User: The target is a bacterial phosphoribosyl transferase domain protein: MVSRGGRPDLAGDALRDVHTPTLLIVGGRDELVLELNRQAQAAIPAVCELAVVPGATHLFEEPGTLERAATLARDWFLEHLVNRP

The starting antibody Fv, numbered sequentially along each chain, is: VH: QVQLQQSGPELVRPGVSVKISCKGSGYTLISGSMHWVKQSHAESLEWIGVISRNGAFINYNQKFKDKATMTVDISSSTAYLELARLTSEDSAIYYCAREKGFSPWLAYWGQGTLVTVSS VL: DIVMTQTPKFLLVSAGDKVTITCKASQSIFRSVTWYQQKPGQSPKLLIYYASRRHTGVPDRFTGSGYGTDFTFTISTVQAEDLAVYFCQQVFEYPFTFGGGTKVEIK

A model of the two together, with the target as the first chain:
Amino acid sequence: MVSRGGRPDLAGDALRDVHTPTLLIVGGRDELVLELNRQAQAAIPAVCELAVVPGATHLFEEPGTLERAATLARDWFLEHLVNRP
Amino acid sequence: QVQLQQSGPELVRPGVSVKISCKGSGYTLISGSMHWVKQSHAESLEWIGVISRNGAFINYNQKFKDKATMTVDISSSTAYLELARLTSEDSAIYYCAREKGFSPWLAYWGQGTLVTVSS
Amino acid sequence: DIVMTQTPKFLLVSAGDKVTITCKASQSIFRSVTWYQQKPGQSPKLLIYYASRRHTGVPDRFTGSGYGTDFTFTISTVQAEDLAVYFCQQVFEYPFTFGGGTKVEIK
Repeated sequence: MVSRGGRPDLAGDALRDVHTPTLLIVGGRDELVLELNRQAQAAIPAVCELAVVPGATHLFEEPGTLERAATLARDWFLEHLVNRP
Repeated sequence: QVQLQQSGPELVRPGVSVKISCKGSGYTLISGSMHWVKQSHAESLEWIGVISRNGAFINYNQKFKDKATMTVDISSSTAYLELARLTSEDSAIYYCAREKGFSPWLAYWGQGTLVTVSS
Repeated sequence: DIVMTQTPKFLLVSAGDKVTITCKASQSIFRSVTWYQQKPGQSPKLLIYYASRRHTGVPDRFTGSGYGTDFTFTISTVQAEDLAVYFCQQVFEYPFTFGGGTKVEIK
């Protein structure tokens, strides 16, 4: 599972039921969303990584930031899909 | 155990190019990008840039954009830094360093490659 | 580019002393600062990331704190093996930039 600039914290207690490896991608300039994603990361029992994209705001419109997010997502899927039976 | 092994020291004359290698081993689950760092003296570290595992993402410090070229060879788990048209200002120790997971914290460092440009 | 102003440049201390090093960023970087230790003849070693999080295997005497522009790195009870140069680095936006380093010597 991959989230970009999301609000996984809104799932509340349902985060305890996330058992799929999860990548949370957040822009480094998106301070409030970053803090909320760190709280969500702590609540997810599965493997959960937080990737911070330098220079990116919430919409990832800055040069190169969307490309970086896409590369992170692709690398995450390749790493976790290869390990599935 | 993650290890980064760099190529050996280079002593060269001005005007030539050098290519430094950084071979990774001991990891199969680390997806982090490779960074390159220049150390001109004990209290001077400069970030050169970052290259993703497969080379699809590259960002250079503009200071080094015309000096340095980063490449990767996925099949050999080796990253490369090429330094062009060397001058005495390029004499330094060059490090490769790998991210911790998917974040820009540099957890794994090569041993450094000394480049000396003699006049 | 974000300038990281690191102070002091040099510390001479006795074993058991508290060491405090500061970095000031030229703009807010939230918590996007890392701290490295470089012992003589060695590569840099990650100690602290995200301002206050200790890397695996780093002893408890090494701590970091701060938010925004002002960051502090502390060695609570310095030991002889802590002789090194210490660097902060911002990882908030490209290009990443380092502080000027603090040489810590133990007498």

Reply: All structures and binding outcomes here are computer predictions, not measurements.

User: The first step pairs the heavy-chain mutations H:p.Ala56His and H:p.Ser103Gly. H:Ala56 grazes target Glu67 and Thr71, while H:Ser103 hydrogen-bonds to the backbone of target Leu50. What is the expected outcome?

Reply: Probably unchanged binding, so the starting design remains the current lead. H:His56 hydrogen-bonds to target Arg74, H:Gly103 only brushes Leu50, and light-chain L:Arg31 gains a salt bridge with target Glu31. Gains and losses may cancel.

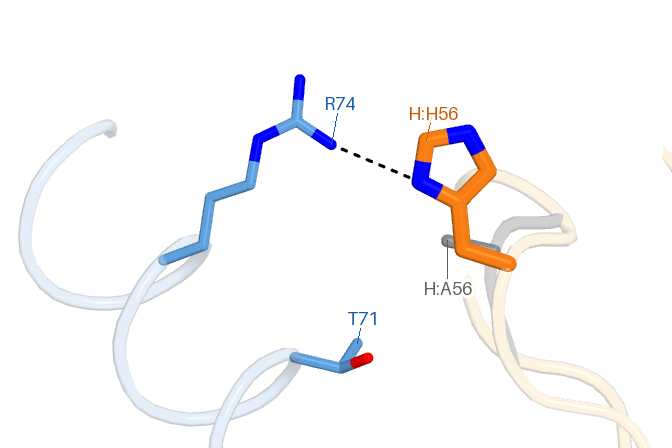
H:p.Ala56His near target Thr71 and Arg74, with the old side chain gray, the new one orange and target residues blue. Each close-up shows one of several predicted models, with close polar atoms joined by dashes; the text counts only contacts that most of the models share.

User: L:Tyr94, in CDR-L3, rests against target Pro54. True or false: L:p.Tyr94Arg would favor binding.

Reply: False; it is predicted to disfavor binding. No reliable pose emerges, so the new contacts are unknown. Aromatic rings pack well on proline, and a flexible, charged arginine may be a poor substitute.

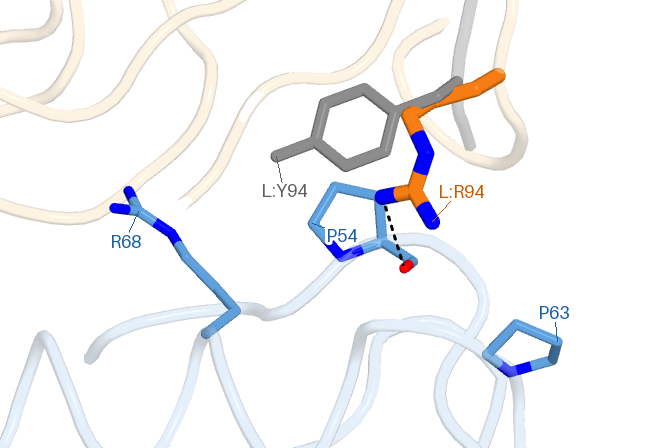
L:p.Tyr94Arg with target Pro54, Pro63 and Arg68.

User: L:p.Arg53Tyr replaces a CDR-L2 arginine near the similarly charged target Arg38, and L:p.Tyr94Val replaces the ring on Pro54. Would you keep this variant or drop it?

Reply: Drop it; predicted binding suffers greatly. The complex cannot be placed with confidence. Losing the ring again may contribute, but the two mutations' effects cannot be separated.

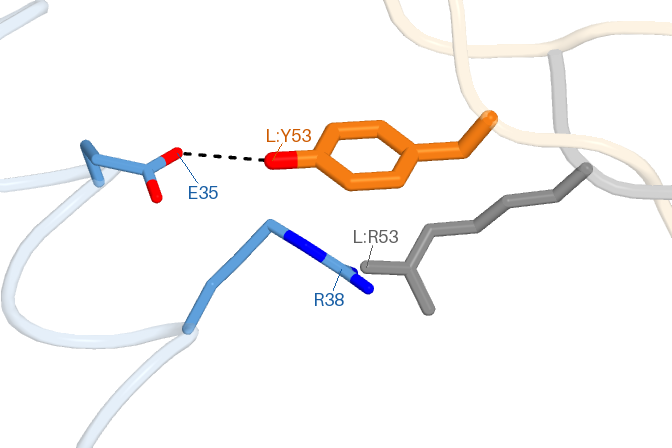
L:p.Arg53Tyr with target Glu35 and Arg38.

User: H:Ser52 lightly touches target Arg68 and Thr71, and L:Tyr50 packs against target Leu34 and Arg38. Does H:p.Ser52Leu with L:p.Tyr50Ser improve recognition?

Reply: No, predicted recognition worsens. Without a dependable pose, the cause is uncertain: leucine might crowd its site, or serine might leave the tyrosine's space unfilled.

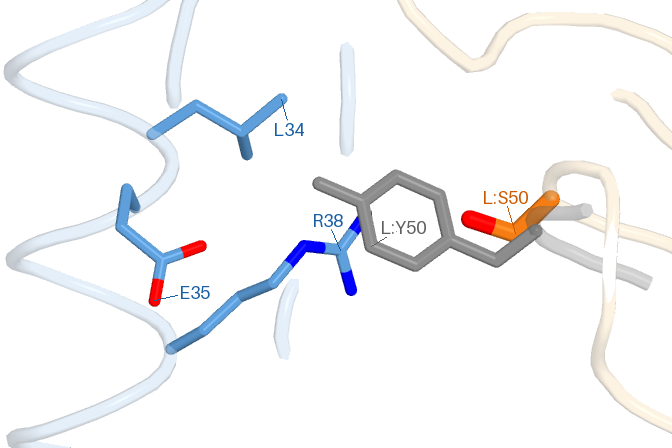
L:p.Tyr50Ser with target Leu34, Glu35 and Arg38.

User: In CDR-H1, H:Leu29 has no stable target contact and H:Ser31 skims target Glu79. What do you expect from H:p.Leu29Phe with H:p.Ser31Asp?

Reply: Probably little change in binding, so the current lead stays. H:Phe29 packs against Glu79 and H:Asp31 against target Asp75. Repulsion between the aspartates may offset the added packing.

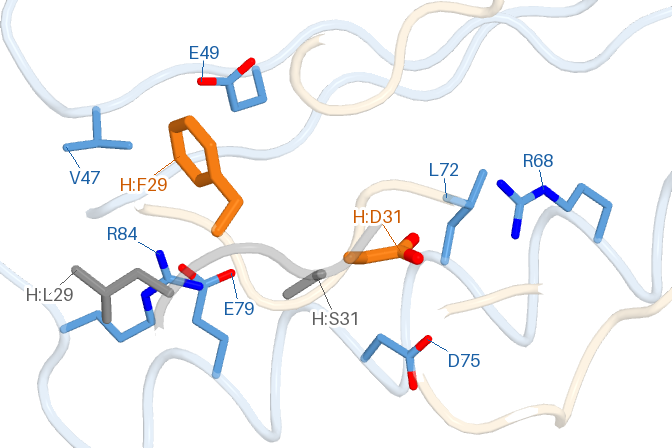
H:p.Leu29Phe and H:p.Ser31Asp with target residues including Asp75 and Glu79.

User: L:Arg31, in CDR-L1, forms a salt bridge with target Glu35. True or false: L:p.Arg31Asp would favor binding.

Reply: True, by prediction, and this becomes the current lead. L:Asp31 pairs with target Arg38 instead. With L:Arg53 also near Arg38, an acid probably suits this positively charged neighborhood better. The gain comes even though H:Ser103 and L:Phe92 lose their hydrogen bonds to the backbone of target Leu50 and Gly55, and L:Tyr50 leaves target Leu34.

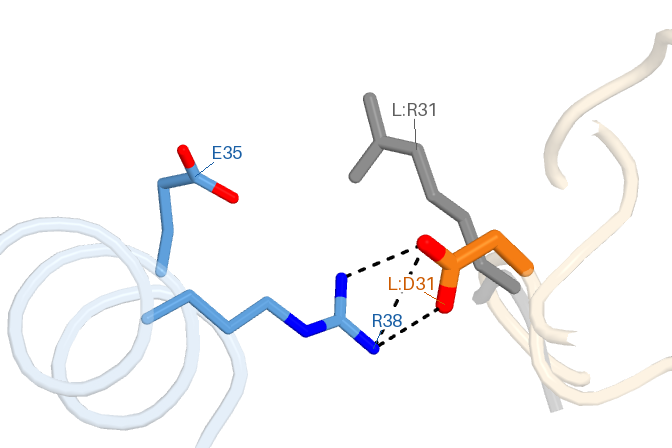
L:p.Arg31Asp with target Glu35 and Arg38.

User: The neighboring L:Phe30 lies against target Arg29 and Glu31. Would you keep L:p.Phe30Asn or drop it?

Reply: Drop it; modelled binding suffers. L:Asn30 makes only glancing contact with target Gly28 and Glu31, probably lacking the broad surface that covers this loop. Elsewhere, H:Phe57 gains packing on target Glu67 and H:Glu99 a salt bridge with target Arg68, but these apparently do not compensate.

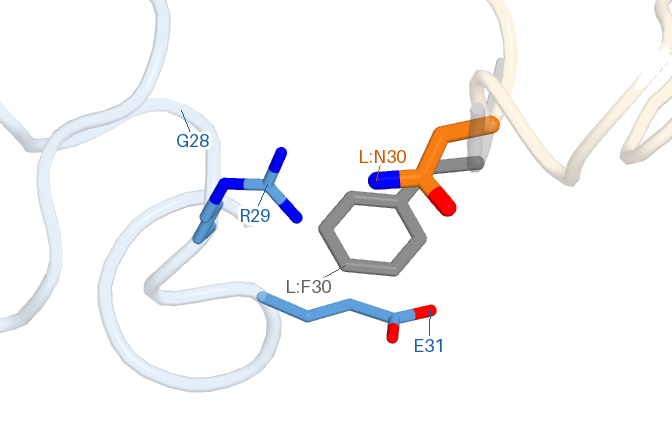
L:p.Phe30Asn with target Gly28, Arg29 and Glu31.

User: In the current lead, H:Arg53 of CDR-H2 just reaches target Asp75 and Leu78. Does H:p.Arg53Tyr improve recognition?

Reply: No; predicted recognition is about the same, so the arginine stays. H:Tyr53 packs against Asp75, and H:Ile30 settles on Asp75 and Leu78, while H:Ser33 loses its hydrogen bond to target Arg68. This looks like an even trade.

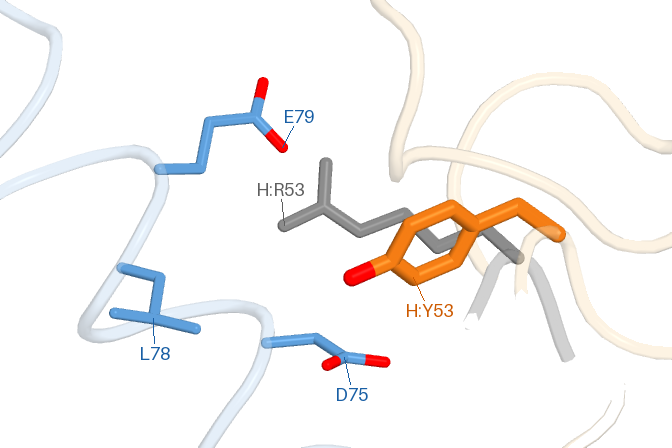
H:p.Arg53Tyr with target Asp75, Leu78 and Glu79.

User: Next is H:p.Leu29Ser with H:p.Phe102Tyr. H:Leu29 has no lasting contact, while H:Phe102, in CDR-H3, nestles among target Leu23, Glu49, Ala51, Leu72, Asp75 and Trp76. What is the expected outcome?

Reply: Probably improved binding, and both mutations enter the current lead. H:Tyr102 keeps most of that packing and hydrogen-bonds to target Glu79 and the Trp76 backbone. H:Ser29 also hydrogen-bonds to Glu79. Elsewhere, H:Ile30 gains packing on target Asp75 and Leu78, and H:Glu99 a salt bridge with target Arg68. Hydroxyls plausibly suit the polar rim of this greasy pocket, though neither mutation can be credited alone.

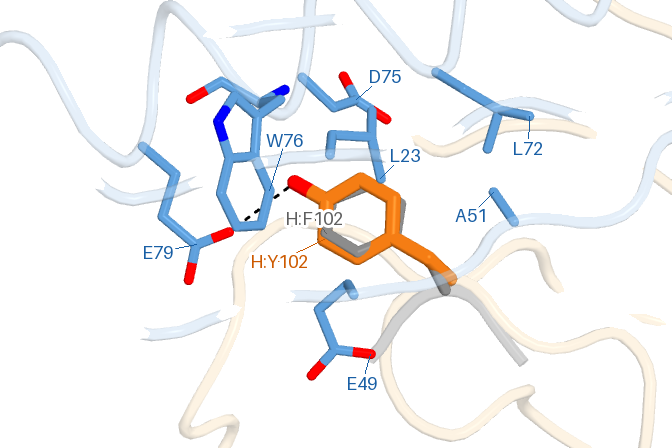
H:p.Phe102Tyr with target residues including Leu23, Leu72, Trp76 and Glu79.

User: H:Asn54, in CDR-H2, has no consistent target contact. True or false: H:p.Asn54Asp would favor binding.

Reply: True; predicted binding improves, and the mutation joins the current lead. H:Asp54 forms a salt bridge with target Arg74, and H:Ser31 gains a hydrogen bond to target Asp75. Aspartate is about the size of asparagine, so it likely adds a complementary charge without crowding.

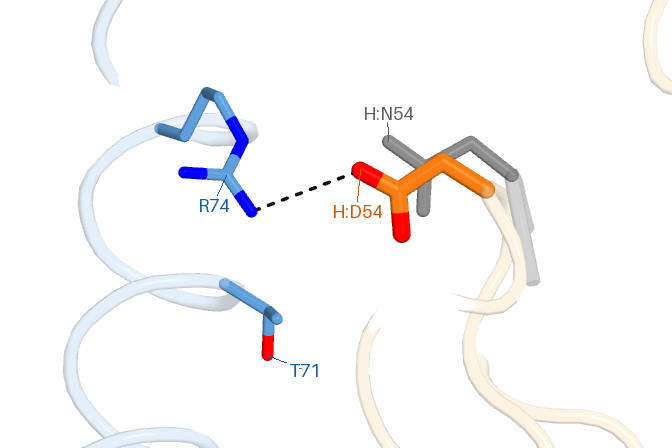
H:p.Asn54Asp with target Thr71 and Arg74.

User: H:Ser33 hydrogen-bonds to target Arg68, and L:Val91, in CDR-L3, grazes target Pro54. Would you keep or drop H:p.Ser33Ala with L:p.Val91Ile?

Reply: Keep it as the current lead; computed binding improves. H:Ala33 gives up the hydrogen bond and only brushes Arg68, while L:Ile91 still grazes Pro54. H:Arg53 now packs against target Asp75, but H:Asp54 also comes near that like charge. These contacts do not clearly explain the gain.

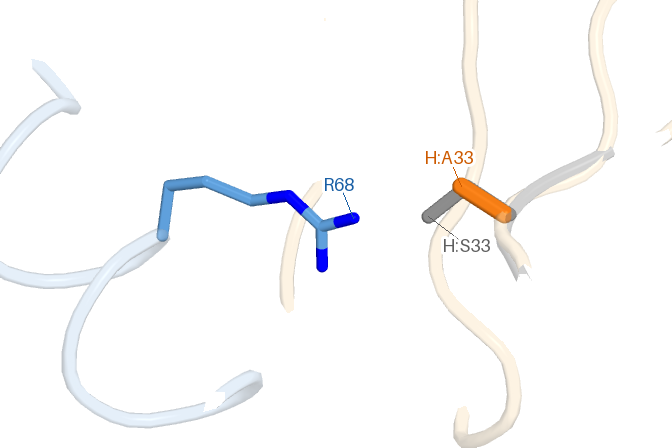
H:p.Ser33Ala with target Arg68.

User: H:Tyr102 fills the pocket around target Leu23, Leu72 and Trp76, hydrogen-bonding to Glu79 and the backbone of Asp75 and Trp76. L:Gln27 skims target Arg29. Does H:p.Tyr102Val with L:p.Gln27Arg improve recognition?

Reply: No, recognition is predicted to worsen. H:Val102 packs against target Leu23, Ala51 and Leu72, but loses Trp76 and the hydrogen bonds. L:Arg27 puts a positive charge beside Arg29. H:Ser31 and H:Arg53 also lose contacts with Asp75, though H:Ile30 gains a backbone hydrogen bond to Glu79 and H:Phe57 packs on target Glu67. An underfilled pocket, charge repulsion or both could be responsible.

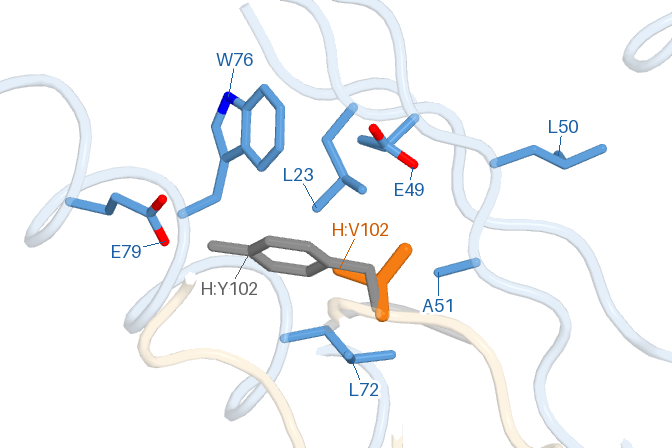
H:p.Tyr102Val with target residues including Leu23, Ala51, Leu72 and Trp76.

User: L:Tyr50 now sits loosely by target Arg38 and Val52, and L:Tyr94 still rests on target Pro54. What do you expect from L:p.Tyr50Phe with L:p.Tyr94Met?

Reply: Probably diminished binding. L:Phe50 packs against Arg38 and Val52, but L:Met94 finds no stable contact. H:Pro104 moves onto Pro54, and H:Arg53 loses its packing on target Asp75. Every variant lacking L:Tyr94 fares worse, which suggests that its ring matters, although this pair does not isolate it.

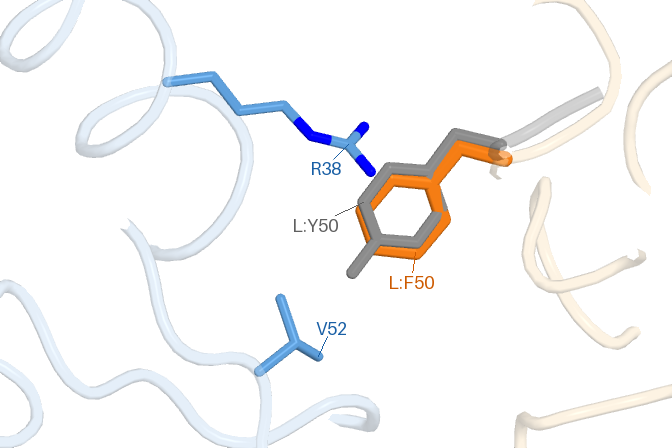
L:p.Tyr50Phe with target Arg38 and Val52.

User: L:Ile91 makes only marginal contact with target Pro54. True or false: L:p.Ile91Pro would favor binding.

Reply: False; predicted binding is essentially unaffected, so the isoleucine stays. L:Pro91 is just as peripheral, and L:Tyr50 gains packing on target Arg38. With so little direct contact, this position seems to tolerate either shape.

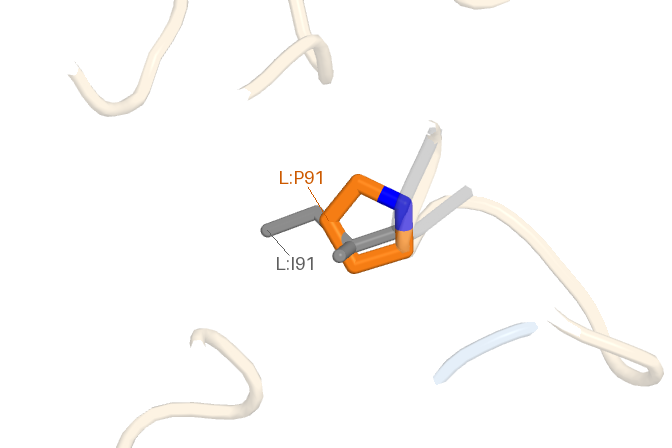
L:p.Ile91Pro, with no target residue close enough to be drawn.

User: H:Phe57, in CDR-H2, packs against target Gly64 and Arg68. Would you keep H:p.Phe57Val or drop it?

Reply: Drop it; predicted binding suffers. H:Val57 packs against target Glu67 instead. Valine probably cannot cover the glycine and the long arginine side chain as a flat ring does. H:Asp54 moves away from target Asp75, but that relief is apparently not enough.

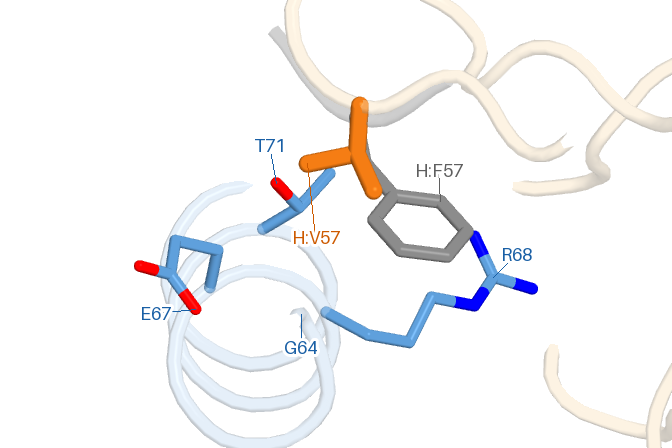
H:p.Phe57Val with target Gly64, Glu67, Arg68 and Thr71.

User: Which design is best overall?

Reply: The lead from step eleven, which has a confidently modelled interface and is predicted to bind far better than the start. It carries H:p.Leu29Ser, H:p.Ser33Ala, H:p.Asn54Asp, H:p.Phe102Tyr, L:p.Arg31Asp and L:p.Val91Ile.

Its sequence is: VH: QVQLQQSGPELVRPGVSVKISCKGSGYTSISGAMHWVKQSHAESLEWIGVISRDGAFINYNQKFKDKATMTVDISSSTAYLELARLTSEDSAIYYCAREKGYSPWLAYWGQGTLVTVSS VL: DIVMTQTPKFLLVSAGDKVTITCKASQSIFDSVTWYQQKPGQSPKLLIYYASRRHTGVPDRFTGSGYGTDFTFTISTVQAEDLAVYFCQQIFEYPFTFGGGTKVEIK

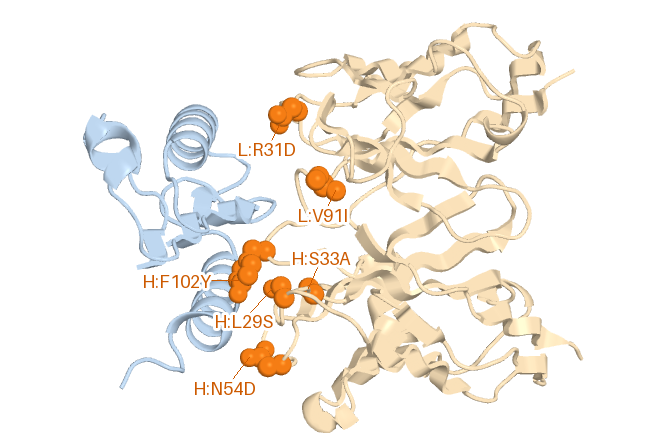
The whole final complex, with the target pale blue, the binder pale orange and side chains that differ from the start as orange spheres.

User: What does this target want from a binder?

Reply: The predictions favor aromatic rings on its pocket and loops. H:Tyr102 fills the pocket lined by target Leu23, Leu72 and Trp76 while hydrogen-bonding at the rim. H:Phe57 covers target Gly64 and Arg68, L:Phe30 and L:Phe92 lie against target Arg29, and L:Tyr94 and L:Phe96 rest on target Pro54.

They also favor acids facing the target's arginines. The clearest cases are L:Asp31 with Arg38 and H:Asp54 with Arg74, each a predicted gain on its own. H:Glu99 with Arg68 and L:Glu93 with Arg29 follow the same pattern. Target Asp75 and Glu79 are met by hydroxyls from H:Ser31 and H:Ser29, with H:Arg53 also pairing with Asp75.

The predictions argue against giving up the rings at L:Phe30, L:Tyr94 and H:Phe57. More tentatively, because the evidence comes from paired mutations, they discourage shrinking H:Tyr102 or adding a positive charge beside target Arg29.